The binder covers a surface of helices, loops and a little strand on a zinc-ribbon domain containing protein from Pseudomonadota, where tryptophans and valines lie among positively charged arginines and lysines.

Target sequence: MTSPDTQERRLKESQLARARALVGIDTTDPNACVPAGAVMADPASLAHNNTYGRLPRFYVDVAIVCRNCGEEEVWPAPRQKWWYEVKKGDINIRAVLCRACRAAQKLRKAEARAASEAGLAKKKQRRGG

Starting binder, a 63-residue miniprotein with three helices: SEALKELRKMFKEFMRAMDRGGGNAFEEFMKAFRKLVKENPEGRKELEKLFRELMKEFDDDFQ

A model of the two together, with the target as the first chain:
Amino acid sequence: MTSPDTQERRLKESQLARARALVGIDTTDPNACVPAGAVMADPASLAHNNTYGRLPRFYVDVAIVCRNCGEEEVWPAPRQKWWYEVKKGDINIRAVLCRACRAAQKLRKAEARAASEAGLAKKKQRRGG
Amino acid sequence: SEALKELRKMFKEFMRAMDRGGGNAFEEFMKAFRKLVKENPEGRKELEKLFRELMKEFDDDFQ
Repeated sequence: MTSPDTQERRLKESQLARARALVGIDTTDPNACVPAGAVMADPASLAHNNTYGRLPRFYVDVAIVCRNCGEEEVWPAPRQKWWYEVKKGDINIRAVLCRACRAAQKLRKAEARAASEAGLAKKKQRRGG
Repeated sequence: SEALKELRKMFKEFMRAMDRGGGNAFEEFMKAFRKLVKENPEGRKELEKLFRELMKEFDDDFQ
């Protein structure tokens, strides 16, 4: 039986193929041709960057290799635009984890923070005596 | 509440478009959101509150 996981894999493979075809494009190059499917950058929304380098004129899908699990995943151009222009992310920082490993990291950090807060509260109780 | 349902529907489509790659998904979502608020002035505060909650969920996709 065909499952949603099969459809997701086909989408991922299609996105990876697109990203690989765009490898080597310098999105900051004032003379680079804007490829079909690129997402245009808004320069006014990138003004928060205090960088010596040029800012992108557009975004293209980029293949990343997850530093935790090694899985290859696309960081889509619309999500790049969101991160840099809406979230005001540093143009020099990019995604290094796949979405699954990112979600797991967030869960681990939340659990560690809760455990640390519980331990600190327990320590205060003993010291208060 | 009809406007809140529409915002949730728009957000789901925005999420799918953000994952497809290419295109101006965020700008289209923002245009649609502004129009929805303009057409529903009595619900503006509730719409803006829901919008911030949805964007917070989306914001956690990166880092």

All structures and outcomes here are computational predictions, and none has been confirmed by experiment. Each mutant is made from, and compared with, the parent, meaning the best design so far. Substitutions are always in the binder, and target residues are labelled as such.

Compared with the parent, the mutant carrying aspartate in place of Glu27 (helix 2) and tyrosine in place of Phe62 (C-terminal loop) shows about the same predicted affinity. Neither design is placed reliably on the target, so their contacts cannot be interpreted.

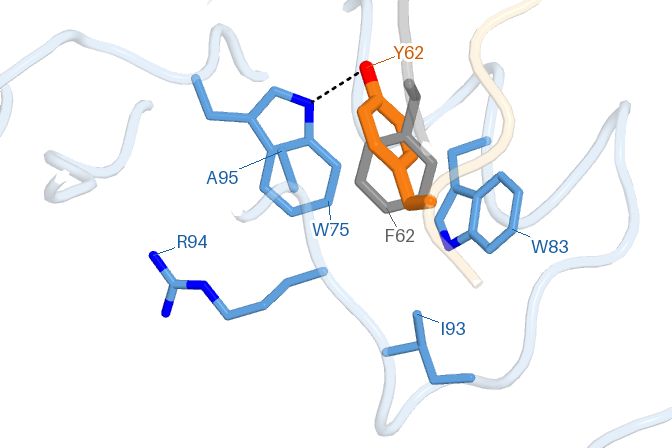
Tyrosine (orange) in place of Phe62 (gray) near target Trp75, Trp83 and Arg94 (blue), with the parent overlaid on the mutant's pose. The close-ups each come from a single predicted structure, whose polar contacts are dashed; some don't hold up in repeat predictions, and the text doesn't count them.

With alanine in place of Met18 (helix 1) and tyrosine in place of Phe58 (C-terminal loop), the mutant is predicted to bind more weakly. Alanine removes most of a hydrophobic side chain, but without a dependable pose the cause stays open.

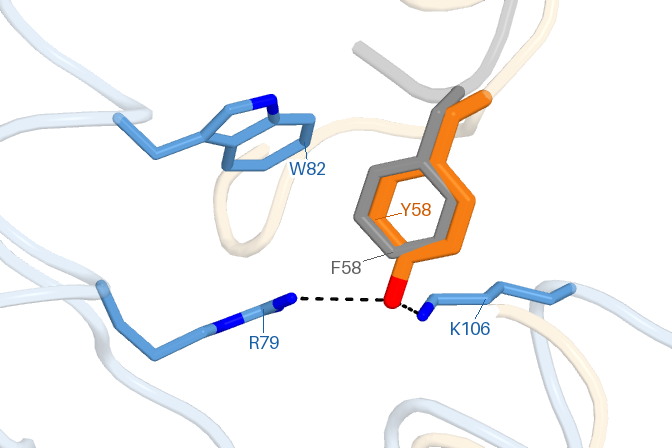
Tyrosine in place of Phe58 near target Arg79, Trp82 and Lys106, with the parent overlaid on the mutant's pose.

Valine in place of Met18, aspartate in place of Lys56 (helix 3) and leucine in place of Asp60 (C-terminal loop) together hinder predicted binding. Shape and charge both change, and the uncertain placement offers no explanation.

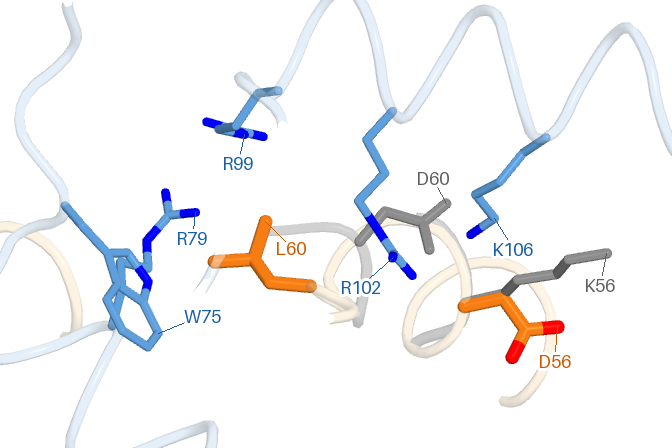
Leucine in place of Asp60 and aspartate in place of Lys56, with target Arg79, Arg99 and Arg102 and the parent overlaid on the mutant's pose.

With leucine in place of Phe26 and arginine in place of Glu27, both in helix 2, computed affinity comes out behind the parent's. Added positive charge may suit this basic surface poorly, although no trustworthy contacts support that inference.

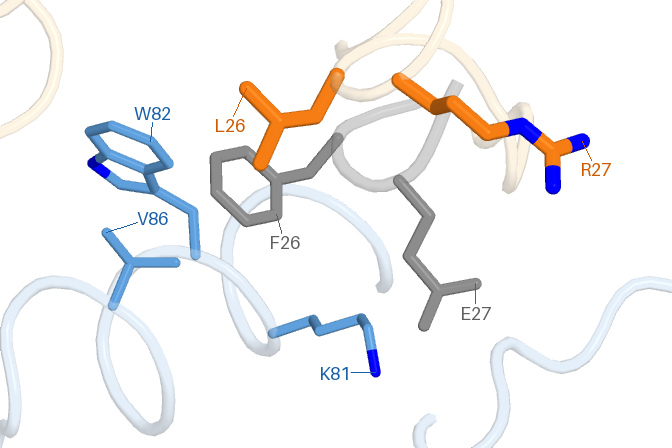
Leucine in place of Phe26 and arginine in place of Glu27, with target Lys81, Trp82 and Val86.

The mutant carrying glutamine in place of Gly23 (the loop after helix 1) and tryptophan in place of Phe62 shows a loss of predicted affinity. Both residues grow, but the binding mode remains unresolved, and the starting design is still the parent.

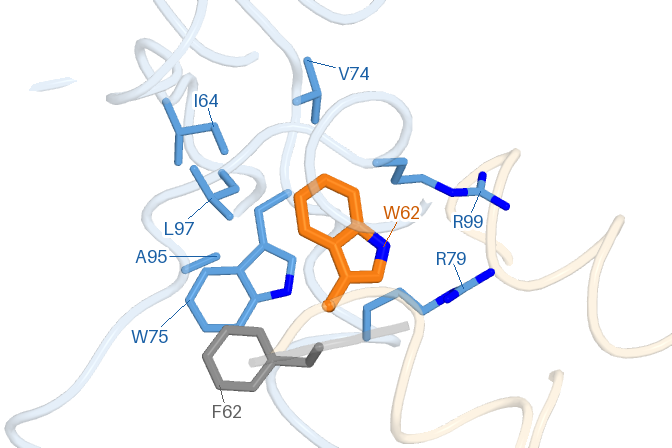
Tryptophan in place of Phe62, with target Trp75, Arg79 and Ala95.

With threonine in place of Phe26, histidine in place of Phe58 and tyrosine in place of Phe62, the mutant is predicted to bind far more tightly and becomes the parent. A well-defined pose now appears. Thr26 hydrogen-bonds to the backbone of target Pro78 and rests against target Lys81 and Trp82. Tyr62 hydrogen-bonds to target Trp75 and nestles among target Trp75, Trp83, Arg94, Ala95 and Arg102, a setting suited to an aromatic ring with a polar tip. His58 only grazes target Lys87 and Lys106. No substitution can take sole credit, and Tyr62 brings no gain in its earlier pairing with Asp27.

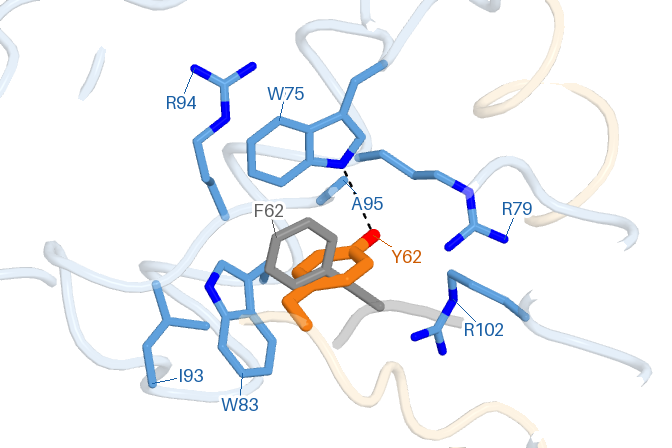
Tyrosine in place of Phe62 near target Trp75, Trp83 and Arg102, with the earlier binder overlaid on the mutant's pose.

Alanine in place of Phe14 (helix 1) with aspartate in place of Glu27 helps predicted binding, and both are kept. Where Glu27 hardly meets target Lys81, the shorter Asp27 forms a salt bridge with it. Ala14 gives up the phenylalanine's contact with target Trp82, but binder Met15 now lies against that ring. The gain may reflect the charge pair, the repacking or both.

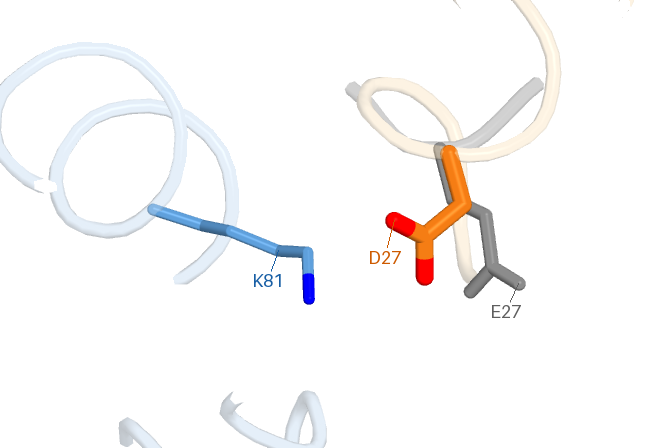
Aspartate in place of Glu27, with target Lys81.

With tyrosine in place of Asp19 (helix 1), lysine in place of Met55 (helix 3) and leucine in place of Tyr62, computed affinity comes out far behind. The mutant has no reliable pose. In the parent, Asp19 forms salt bridges with target Arg79 and Arg99, Met55 leans on target Trp82, and Tyr62 hydrogen-bonds to target Trp75. Disrupting any of these could contribute.

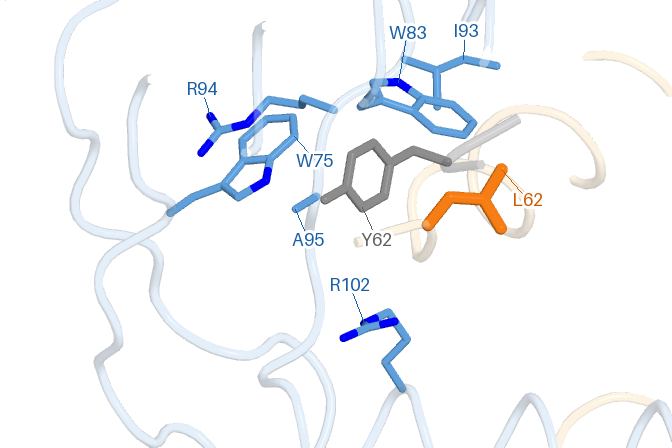
Leucine in place of Tyr62, with target Trp75, Trp83 and Arg94.

The mutant carrying leucine in place of Asp19 and tyrosine in place of Phe29 (helix 2) shows a large loss of predicted affinity. Its placement is again uncertain. Leucine cannot pair with target Arg79 and Arg99, while tyrosine adds a hydroxyl to a ring that sits against target Trp82 in the parent. Either may be costly.

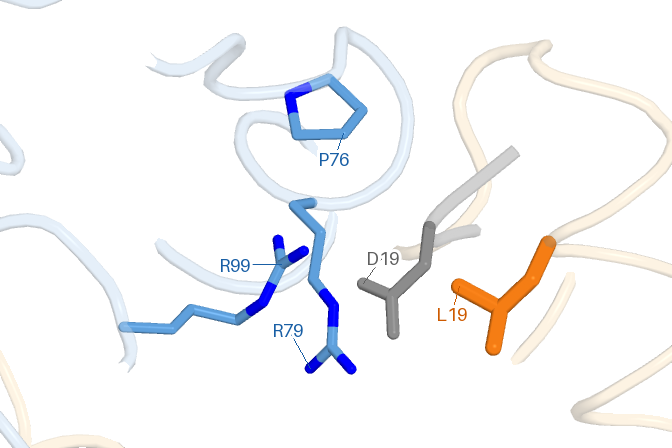
Leucine in place of Asp19 near target Pro76, Arg79 and Arg99, with the mutant overlaid on the parent's pose.

With tyrosine in place of Asp19, glycine in place of Glu57 (helix 3) and asparagine in place of Asp60, the mutant is predicted to bind far more weakly. Tyr19 touches target Pro76 and Arg99 and makes a backbone hydrogen bond with target Gln15, while Gly57 and Asn60 make such bonds with target Arg102. However, the salt bridges of Asp19 disappear, as does that of Asp60 with target Arg79. Binder Tyr62 also loses its hydrogen bond, and binder Phe51 leaves target Trp82. Neutral contacts seem a poor exchange for acids facing these arginines.

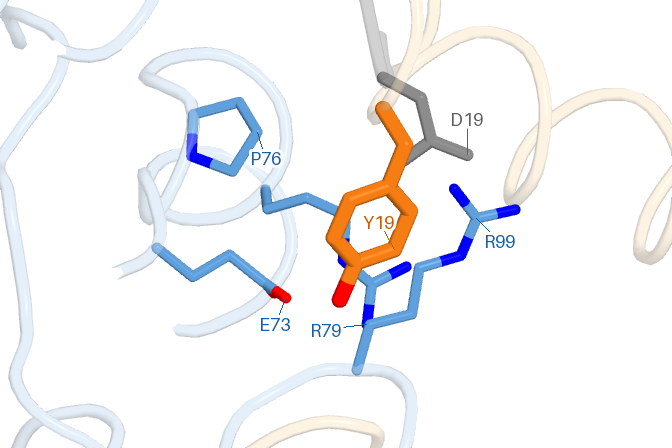
Tyrosine in place of Asp19, with target Pro76, Arg79 and Arg99.

Aspartate in place of Gly22 (the loop after helix 1) with arginine in place of Lys31 (helix 2) helps predicted binding, and this mutant becomes the parent. Local contacts do not explain why: before and after, position 22 only brushes target Pro78 and position 31 has no lasting partner. The effect may be indirect, since binder Met55 now reaches target Lys87, and binder Gln63 gains a backbone-to-backbone hydrogen bond with target Arg94 and contact with target Val96.

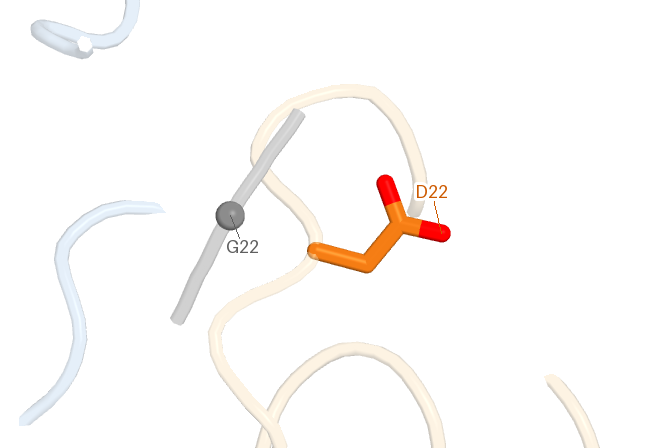
Aspartate in place of Gly22, with no target residue near enough to draw.

With leucine in place of both Met15 (helix 1) and Met55, computed affinity comes out about even, and the parent stays. Leu15 keeps contact with target Trp82 and adds target Arg79, while Leu55 preserves the contacts with target Trp82 and Lys87. Another hydrophobic side chain of similar size appears to serve at both sites.

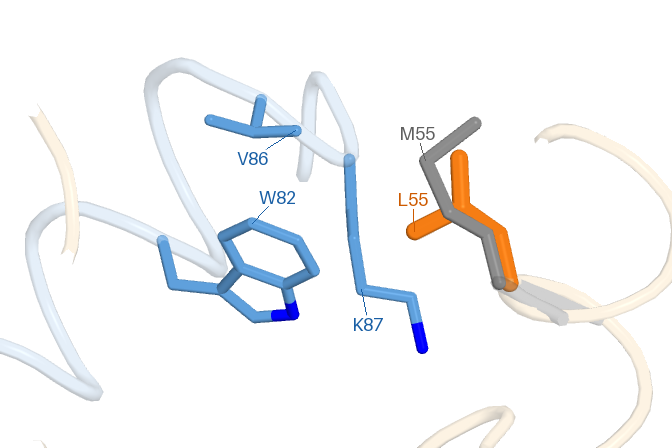
Leucine in place of Met55, with target Trp82, Val86 and Lys87.

The mutant carrying tyrosine in place of Asp19, asparagine in place of Met55 and arginine in place of Glu57 shows a large loss of predicted affinity. Tyr19 lies against target Arg79 and Arg99 without salt bridges, Asn55 adds a hydrogen bond to target Trp82, and Arg57 loses the glutamate's backbone hydrogen bond with target Lys106. The pose shifts, and the binder's tail releases target Arg94 and Val96. Lost charge complementarity is a plausible cause.

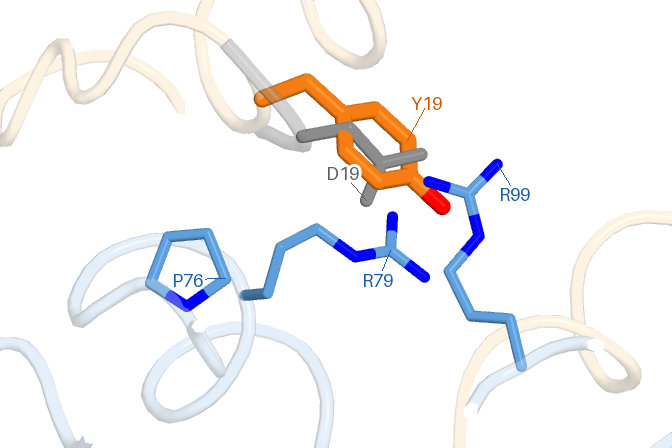
Tyrosine in place of Asp19, shown beside target Pro76, Arg79 and Arg99.

With glutamine in place of Met15 and glutamate in place of Asp19, the mutant is predicted to bind more weakly. Gln15 trades contact with target Trp82 for a hydrogen bond to target Arg79, and Glu19 bridges only to target Arg99. Binder Thr26 loses its hydrogen bond, and binder Asp27 approaches the like charges of target Asp42 and Glu85. Length may matter alongside charge at position 19, though the glutamine could equally be responsible.

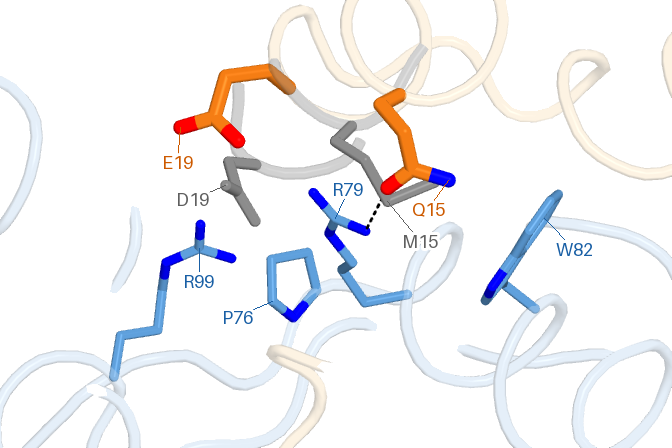
Glutamate in place of Asp19 and glutamine in place of Met15, with target Arg79, Trp82 and Arg99.

Isoleucine in place of Gly23, methionine in place of Phe51 (helix 3) and tyrosine in place of Met55 together hinder predicted binding. Ile23 settles against target Gly37 and Val39, and Tyr55 reaches target Val86. Yet Met51 scarcely meets target Trp82, which the phenylalanine covers, and position 55 loses its backbone hydrogen bond with target Lys87. The added contacts may not repay these losses.

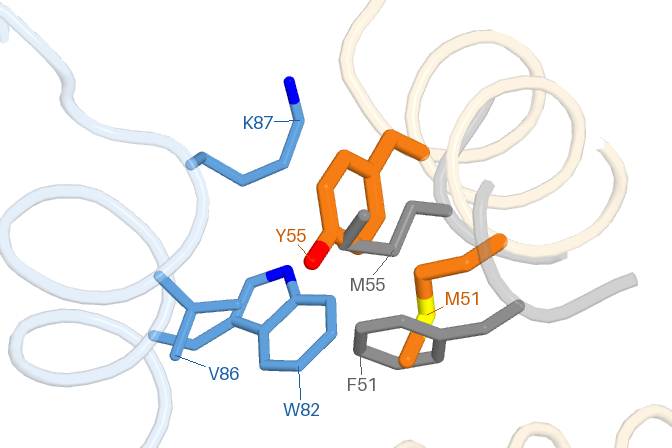
Tyrosine in place of Met55 and methionine in place of Phe51, with target Trp82, Val86 and Lys87.

With valine in place of Thr26, asparagine in place of Met55 and tyrosine in place of His58, computed affinity comes out about even, and the parent is retained. Val26 lacks the hydrogen bond to target Pro78 but fits against target Pro78, Lys81 and Trp82. Asn55 and Tyr58 add hydrogen bonds to target Trp82 and Arg79, respectively. A small branched shape may suffice at position 26, or gains and losses may cancel.

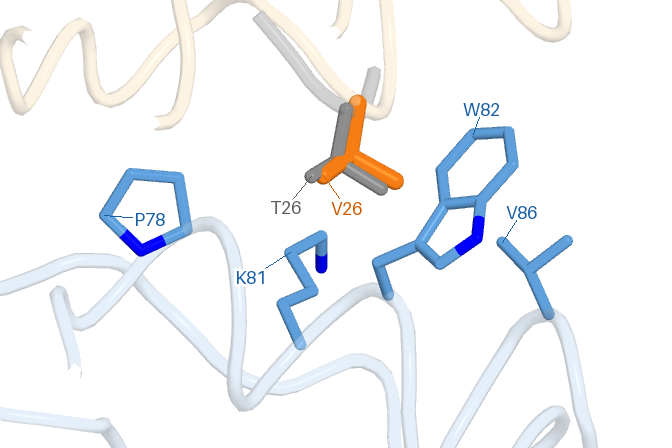
Valine in place of Thr26, with target Pro78, Lys81 and Trp82.

The best design overall carries Ala14, Asp22, Thr26, Asp27, Arg31, His58 and Tyr62. It has a confidently modelled interface and is predicted to bind far better than the start.

Final sequence: SEALKELRKMFKEAMRAMDRGDGNATDEFMRAFRKLVKENPEGRKELEKLFRELMKEHDDDYQ

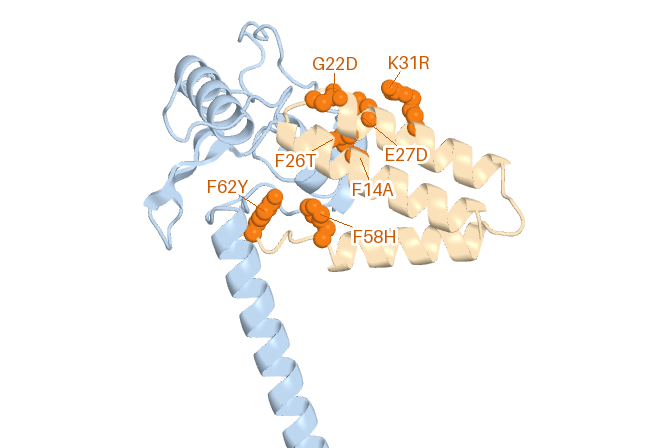
The final complex, with the target pale blue, the binder pale orange and side chains that differ from the start as orange spheres.

The predictions favor a binder that surrounds target Trp82 with hydrophobic side chains, here Phe11, Met15, Met18, Phe29, Phe51 and Met55, and meets the basic residues with acids. Binder Asp19 pairs with target Arg79 and Arg99, binder Asp27 with target Lys81, and binder Asp59 with target Arg102. They also favor a small branched residue at binder position 26 and a tyrosine at 62, beside target Trp75 and Trp83. Leucine appears tolerated at binder positions 15 and 55, as does asparagine at 55 in one combination. They argue against stripping acids from the interface, thinning the packing around target Trp82 and, most consistently, replacing Asp19, where uncharged residues accompany the largest predicted losses. Because every mutant combines substitutions, each single-position preference remains an inference.